The target is a polymerase beta nucleotidyltransferase domain-containing protein from Cyanophyceae.

Target sequence: MTQLTEERKQEIIAEVLAARANREQFLLEMKQRQQAGLKIAQKCASLLKEKYGVTKVVLFGSLLNYEEITPHSDPDLAVWDLPEKDYFKAIAELDNGQDFEVDLVEVQKAHPYILAAIAQGVEL

Starting minibinder sequence: SMARQYARLRAVVDRSDIPEETKRRARAKIDKVENTDATEDQIADVFIWVLYNAEPSEEDIRRVFQ

Backbone model:
């Protein structure tokens, strides 16, 4: 089971206290992160459809609502018909954003709880 | 070891006066990382979100990790 280092615990405390101290600025930054993440997700969706033959892409997870976002939130993309052999190549090609690590979920392998989240998502 | 931190985080949620819907969302986020193969960053994101939204005192925030 994954544990938090002492350094990470102190970083969490500092981030929460800073966000509380400047709530309006924090919310503005989270809205900005959402907008930037949506742009990256759309670029990734276009690349996946055009280069890898993906037929459908759905954005789900925390970026759908900026109230769910932290400074570390990343796009979660569900993909249909990505050739299984291309998964790692596709992931590597999506990893050219600034502070975002795009997560790809192959729908045919998704756990039922993830499928439920995808159903609440936005098609790109 | 993390069991104590998760128990304290849940106690922060339970004692907060935030809407019940927000408490349910917080508990669901905790469930998603507790006893799973979540990464350290995924766990940290949950702690940050819950502590920010539940608005505990600074002392209580620090206590979660003691």
């Amino acid at each position: 089971m994954t544990q938090l280092t002492e350094e990470r615990k102190q970083e969490i405390i500092a981030e929460v206290l800073a966000a509380r101290a400047n709530r309006e600025q924090f919310l503005l930054e989270m809205k900005q992160r959402q907008q930037a993440g949506l742009k990256i997700a759309q670029k990734c969706a276009s690349l996946l459809k055009e280069k890898y033959g993906v037929t459908k892409v759905v954005l789900f997870g925390s970026l759908l609502n900026y109230e769910e976002i932290t400074p570390h939130s990343d796009p979660d993309l569900a993909v249909w018909d990505l050739p299984e052999k291309d998964y790692f190549k596709a992931i590597a090609e999506l990893d050219n954003g600034q502070d975002f690590e795009v997560d790809l979920v192959e729908v045919q392998k998704a756990h039922p709880y993830i499928l439920a989240a995808i159903a609440q998502g936005v098609e790109l | 070891s993390m069991a104590r931190q998760y128990a304290r985080l849940r106690a922060v949620v339970d004692r907060s006066d935030i809407p019940e819907e927000t408490k349910r969302r917080a508990r669901a986020k905790i469930d998603k990382v507790e006893n799973t193969d979540a990464t350290e960053d995924q766990i940290a994101d949950v702690f940050i979100w819950v502590l920010y939204n539940a608005e505990p005192s600074e002392e209580d925030i620090r206590r979660v990790f003691q």

All structures and binding outcomes described here are computed predictions, not measurements.

Q: Asp41, in the binder's third helix, forms a salt bridge with target Arg8. What is D41N predicted to do to the interaction?

A: It tightens the modelled interaction, and this mutant becomes the parent sequence. Asn41 only grazes target Arg8 and Glu101. Binder Asp45 takes over from Trp49 in packing against target Thr70, and binder Tyr52 loses its hydrogen bond to target Arg23. Removing a negative charge near Glu101 may outweigh the lost salt bridge.

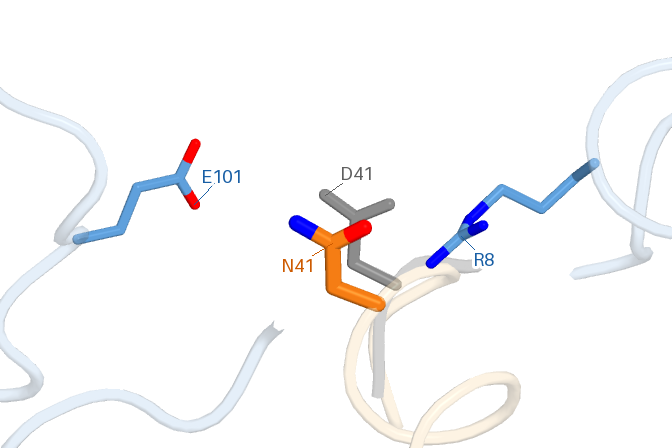
D41N beside target Arg8 and Glu101, with the old side chain gray, the new one orange and target residues blue. Here and below, any dashes link polar atoms that lie close in one sampled model; the text follows the consensus of the predictions, so the two can differ.

Q: Binder Leu51, in helix 3, rests against target Val16. Relative to the parent sequence, is L51V predicted to bind more tightly or more loosely?

A: More loosely, so Leu51 stays. Val51 still meets Val16, but binder Phe47 loses contact with target Ile12, and gains elsewhere do not compensate. The shorter, beta-branched valine may fit this hydrophobic patch less well.

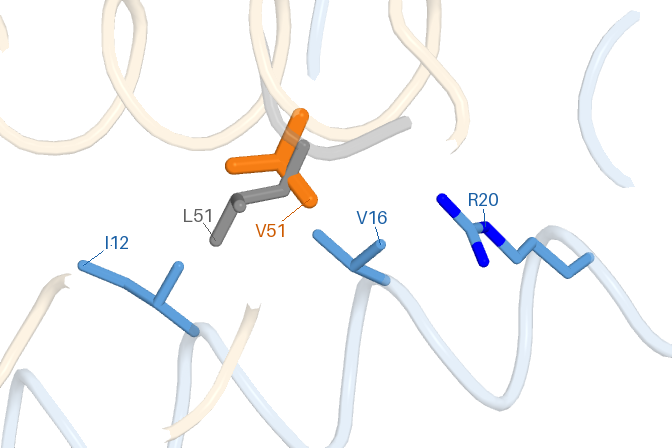
L51V with target Ile12, Val16 and Arg20.

Q: Ser1, at the binder's N-terminus, only brushes target Gln3. Which label fits the prediction for S1T: beneficial, detrimental or neutral?

A: Neutral, and the replacement is not kept. Thr1 makes the same faint contact, so its extra methyl group probably has little to pack against.

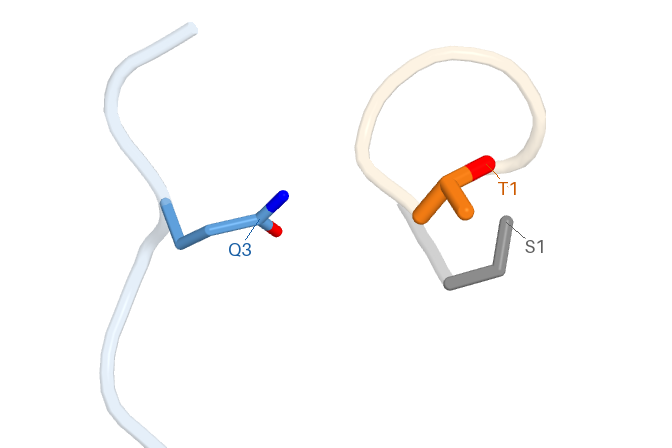
S1T near target Gln3.

Q: Binder Lys32, in helix 2, has no steady contact with the target. After K32F, is the binder expected to attach better than before?

A: No, about as before, and the parent sequence stands. Phe32 lies against target Tyr113 and Ile114. These suit an aromatic ring, yet the added contact brings no clear predicted gain.

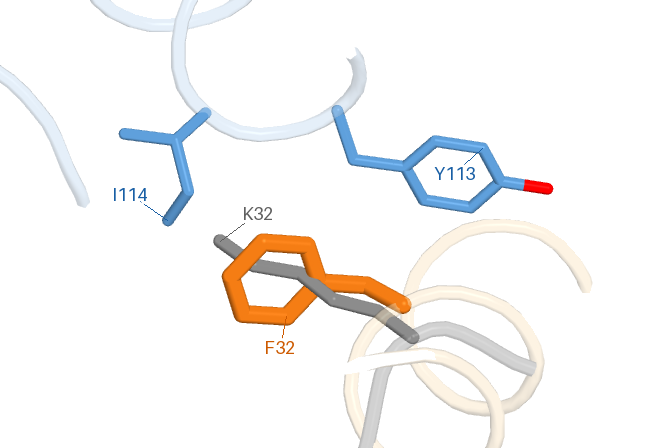
K32F with target Tyr113 and Ile114.

Q: Binder Ala44, in helix 3, sits against target Arg8 and Ile12. What is the expected binding outcome of A44S?

A: Likely comparable to the parent sequence, which keeps Ala44. Ser44 still touches Ile12 and hydrogen-bonds to Arg8. Serine is probably small enough to occupy the same space.

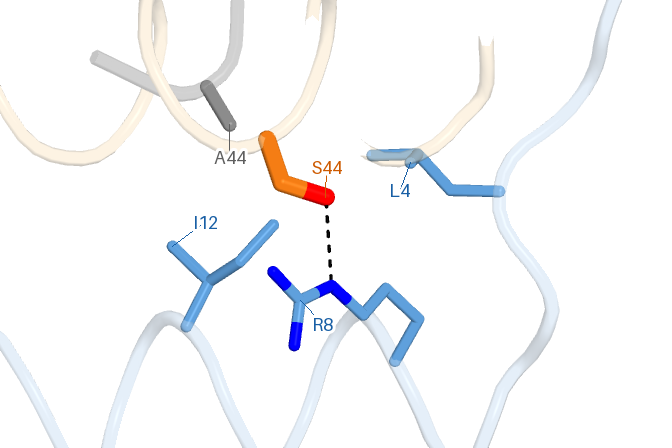
A44S among target Leu4, Arg8 and Ile12.

Q: S1N changes the binder's terminal serine, which lightly touches target Gln3. What does it do to the modelled interaction?

A: Nothing notable; the interaction holds, and Ser1 stays. Asn1 has no steady target contact, suggesting that the touch on Gln3 matters little.

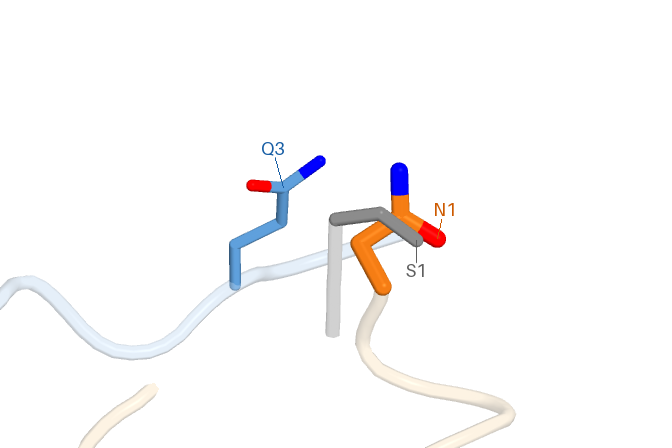
S1N near target Gln3.

Q: Binder Asp45, in helix 3, hydrogen-bonds to target Thr70 and packs against both Thr70 and His72. Is the D45S mutant predicted to be a tighter or a looser binder?

A: Tighter, and D45S joins D41N in the parent sequence. Ser45 keeps the bond and packing with Thr70 but leaves His72. Binder Asn41 now touches His72 and hydrogen-bonds to target Arg8, which also gains a salt bridge from binder Glu40. A small, neutral side chain may let the helix settle better while still satisfying Thr70.

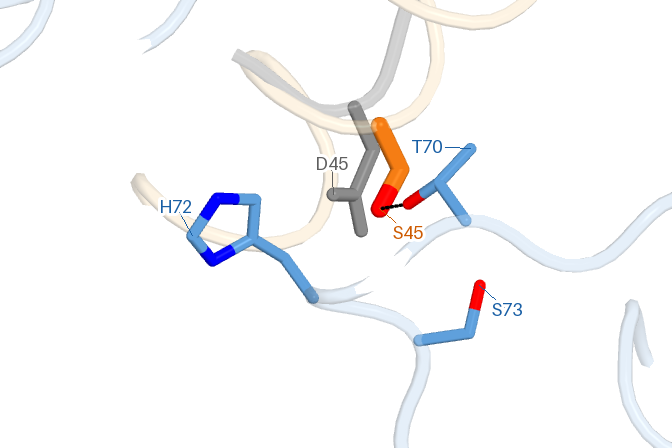
D45S with target Thr70, His72 and Ser73.

Q: Binder Glu58, in helix 4, leans on target Leu17. Is E58M predicted to be beneficial, detrimental or neutral?

A: Neutral, so it is not carried forward. Met58 also contacts Leu17, while binder Arg62 loses contact with target Ile13. A more hydrophobic partner for Leu17 seems to offer no net advantage.

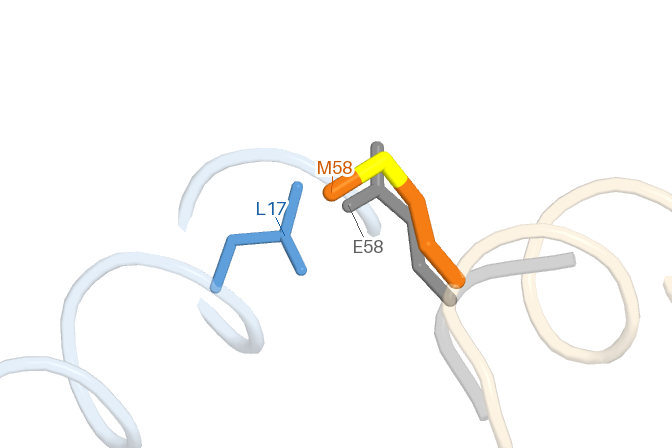
E58M beside target Leu17.

Q: Binder Ser1 makes only glancing contact with target Gln3. Does the modelled binder attach better after S1Q?

A: No, about as before, and Ser1 remains. Gln1 likewise just reaches Gln3. With threonine, asparagine and glutamine all neutral, this terminal position appears to contribute little.

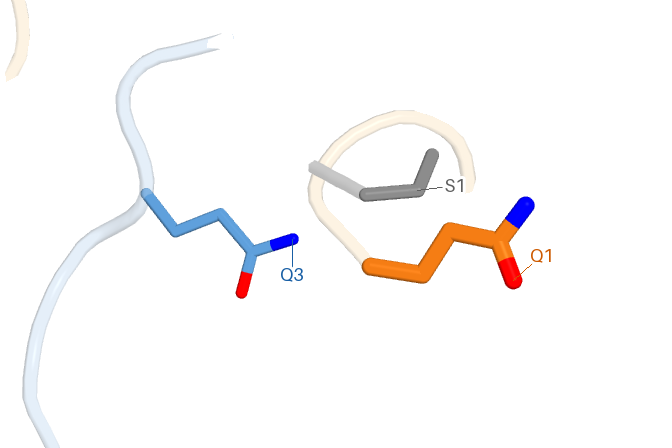
S1Q near target Gln3.

Q: Binder Ser45, in helix 3, touches and hydrogen-bonds to target Thr70. What binding outcome is expected from S45Q?

A: Likely impaired relative to the parent sequence, so Ser45 stays. Gln45 keeps the Thr70 bond, adds bonds to the backbone of target His72 and Ser73, and packs against His72. Despite other gains, binder Asn35 and Thr36 lose target Tyr113 and His111, respectively, and binder Glu40 loses its salt bridge to target Arg8. Like aspartate, glutamine may be too large for the binder to seat at its best.

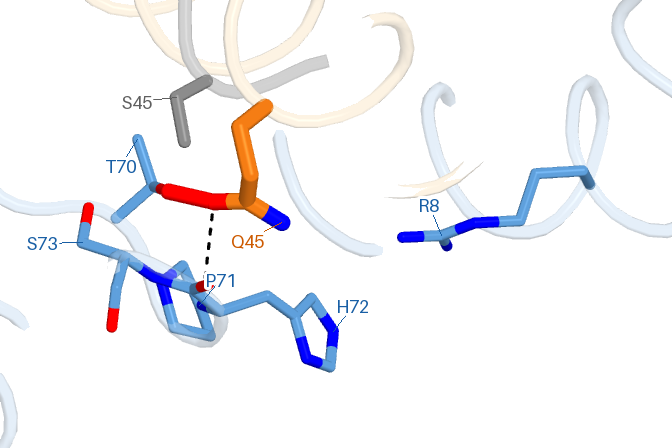
S45Q with target Arg8, Thr70, Pro71, His72 and Ser73.

Q: Binder Tyr52, in helix 3, packs against target Ala19, Arg23 and Phe26, and binder Glu58, in helix 4, against target Leu17. What is Y52N/E58A predicted to do to the interaction?

A: It loosens the modelled interaction greatly, and neither replacement is kept. Asn52 and Ala58 scarcely reach the former partners. Binder Phe47 loses target Ile12, and binder Ile48 loses target Glu15. Removing the broad tyrosine ring is a plausible cause, but this mutant cannot separate that from shortening residue 58.

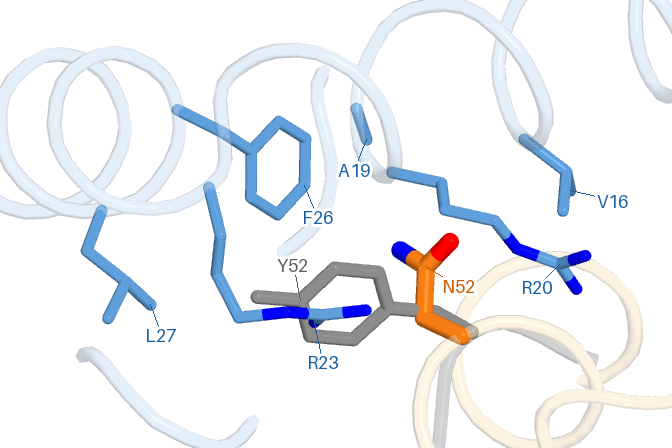
Y52N with target Val16, Ala19, Arg20, Arg23, Phe26 and Leu27.

Q: Binder Arg62, in helix 4, lies against target Ile13. Is R62H predicted to bind more tightly or more loosely than the parent sequence?

A: Neither; predicted affinity is about the same, and Arg62 stays. His62 also contacts Ile13, suggesting that this packing does not need arginine's length or charge.

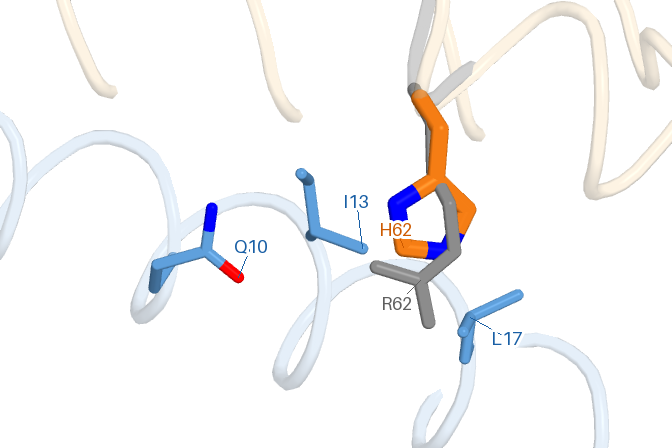
R62H with target Gln10, Ile13 and Leu17.

Q: Binder Ala11, in helix 1, has no steady target contact, while Lys32, in helix 2, now skims target Tyr113, Ile114 and Ala117. Which label fits the prediction for A11G/K32M: beneficial, detrimental or neutral?

A: Beneficial, and both replacements enter the parent sequence. Gly11 has no steady target contact either, and Met32 only brushes Tyr113 and Ile114. The contacts do not explain the gain, and neither replacement can be credited alone.

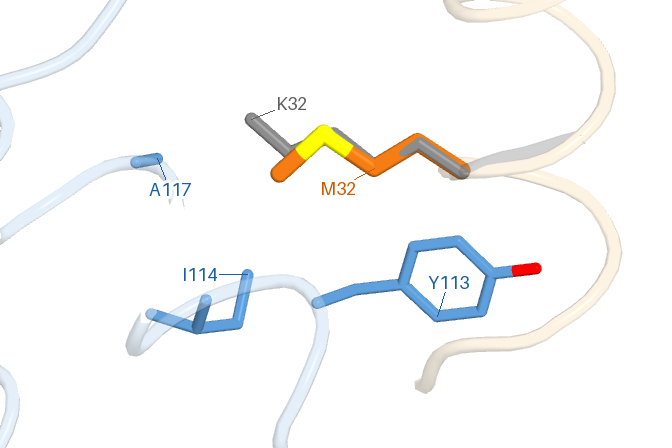
K32M near target Tyr113, Ile114 and Ala117.

Q: In helix 3, binder Asn41 hydrogen-bonds to target Arg8 and Asp74 and touches His72. Binder Trp49 bonds to the backbone of target Glu67 and rests on Glu68. After N41T/W49K, is the binder expected to attach better?

A: No, it is predicted to attach far less well, and the mutant is dropped. It cannot be placed reliably on the target, so its contacts are unknown. Losing the asparagine amide, the tryptophan ring or both may remove important anchoring.

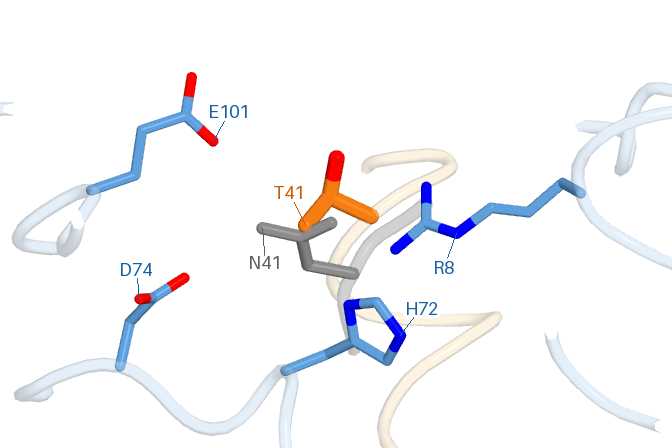
N41T, overlaid on the parent's pose, with target Arg8, His72, Asp74 and Glu101.

Q: Binder Glu55, in the loop after helix 3, forms a salt bridge with target Arg23. What is the expected binding outcome of E55D?

A: Likely comparable, leaving the parent sequence unchanged. Asp55 pairs with both target Arg20 and Arg23, and binder Tyr52 gains contacts with them, but binder Glu40 loses its bond to the backbone of target Thr5. Either acid seems to suit this basic patch.

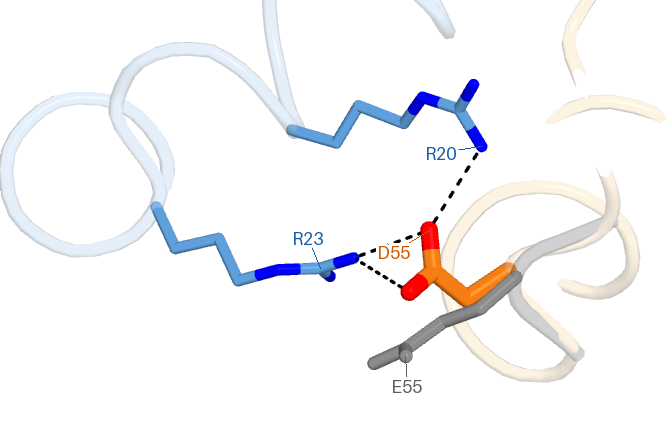
E55D with target Arg20 and Arg23.

Q: Binder Ile48, in helix 3, nestles among target Ile12, Glu15, Val16 and Thr70. What does I48K do to the modelled interaction?

A: It loosens it greatly, so Ile48 stays. Lys48 forms salt bridges with target Glu11 and Glu15 and a hydrogen bond to His72, but no longer packs against Val16 or Thr70. Binder Glu55 also loses its salt bridge to target Arg23. The new polar contacts probably cannot repay the cost of putting a charge in a partly hydrophobic site.

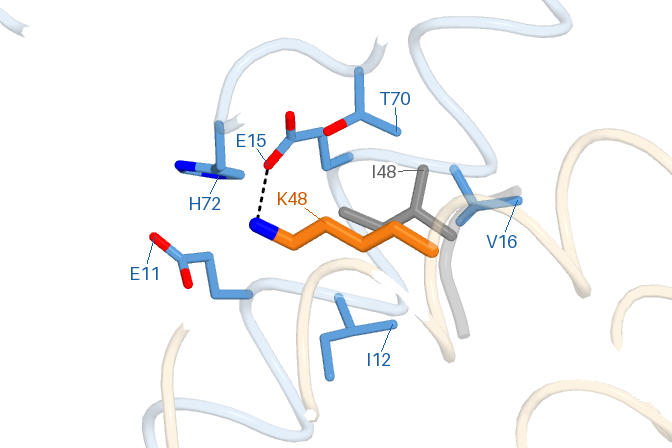
I48K among target Glu11, Ile12, Glu15, Val16, Thr70 and His72.

Q: Binder Ile43, in helix 3, contacts target Thr2 and Leu4. Is the I43Y mutant predicted to be a tighter or a looser binder?

A: Neither, and Ile43 is retained. Tyr43 keeps Thr2 but loses Leu4. Binder Glu40 also loses Leu4, while binder Thr36 gains target Ile114, among other shifts. The target's N-terminal loop may be adaptable enough to accept a larger side chain.

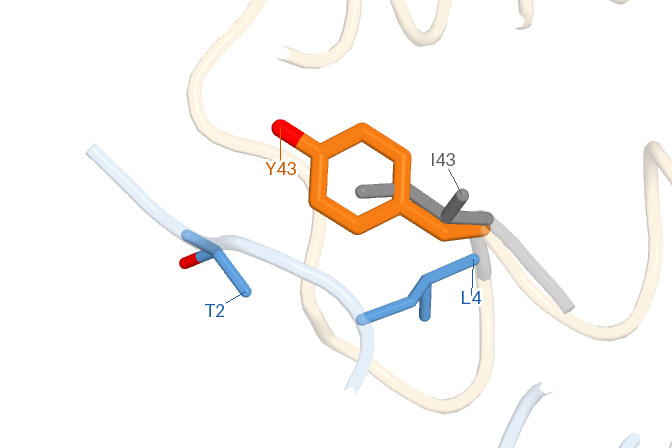
I43Y beside target Thr2 and Leu4.

Q: I48Y replaces the binder's helix 3 isoleucine that touches target Ile12, Glu15, Val16 and Thr70. Is its predicted effect beneficial, detrimental or neutral?

A: Strongly detrimental, and it is not kept. No dependable bound arrangement emerges, so new contacts cannot be described. Tyrosine may be too bulky here. Together with I48K, this suggests that the site favors a compact, nonpolar side chain.

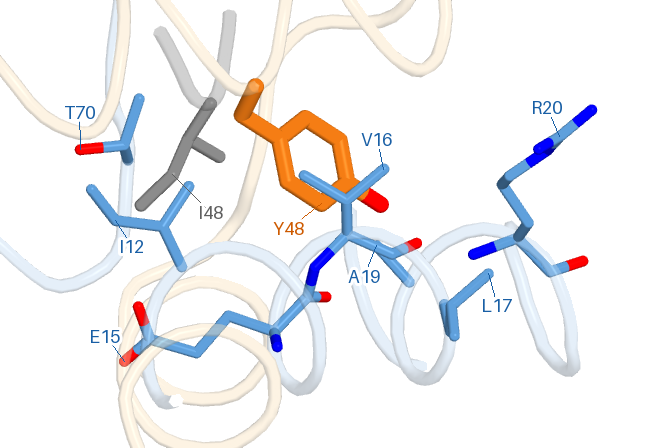
I48Y, overlaid on the parent's pose, with target residues including Ile12, Glu15, Val16 and Thr70.

Q: Binder Asp37, in the loop before helix 3, has no steady target contact, and Ile61, in helix 4, touches target Ile13. After D37P/I61M, is the binder expected to attach better?

A: No, about as before, and neither replacement is adopted. Pro37 finds no steady partner, while Met61 spreads across target Ile13, Val16 and Leu17. Binder Met32 and Thr36 gain target Ile114, but binder Ile48 loses target Glu15. The two replacements could each be neutral or could offset one another.

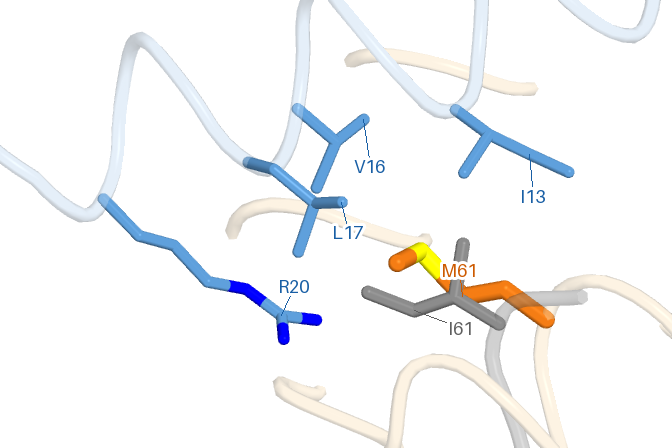
I61M with target Ile13, Val16, Leu17 and Arg20.

The best design overall carries A11G/K32M/D41N/D45S. It is predicted to bind far better than the starting sequence, with a confidently modelled interface.

Final sequence: SMARQYARLRGVVDRSDIPEETKRRARAKIDMVENTDATENQIASVFIWVLYNAEPSEEDIRRVFQ

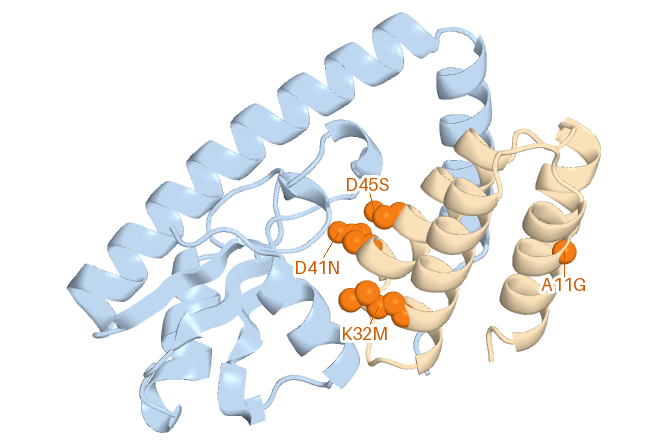
The final complex, with the target pale blue, the binder pale orange and the A11G/K32M/D41N/D45S side chains as orange spheres.

The predictions favor a binder that lays nonpolar side chains along the target helix bearing Ile12, Ile13, Val16, Ala19 and Phe26. Binder Phe47, Ile48, Leu51 and Tyr52 supply them from helix 3, supported by Ile61 and Phe65 from helix 4. Position 48 strongly favors isoleucine over lysine or tyrosine, and position 51 favors leucine over valine. The rings of Tyr52 and of Trp49, which meets target Glu67 and Glu68, are probably worth keeping, although each is replaced only in a double mutant.

Beside the target loop from Thr70 to Asp74, the predictions favor modestly sized, neutral hydrogen-bonding residues: asparagine over aspartate at binder position 41, and serine over aspartate or glutamine at 45. Either small residue tried at 44 serves, as does either acid at 55, facing target Arg23. Binder Gly11 and Met32 are favored as a pair for unclear reasons, while positions 1, 43, 58 and 62 tolerate the single replacements tried. The changes to avoid are those that strip away hydrophobic packing or put longer side chains at 45 and 48, even when they add hydrogen bonds or salt bridges.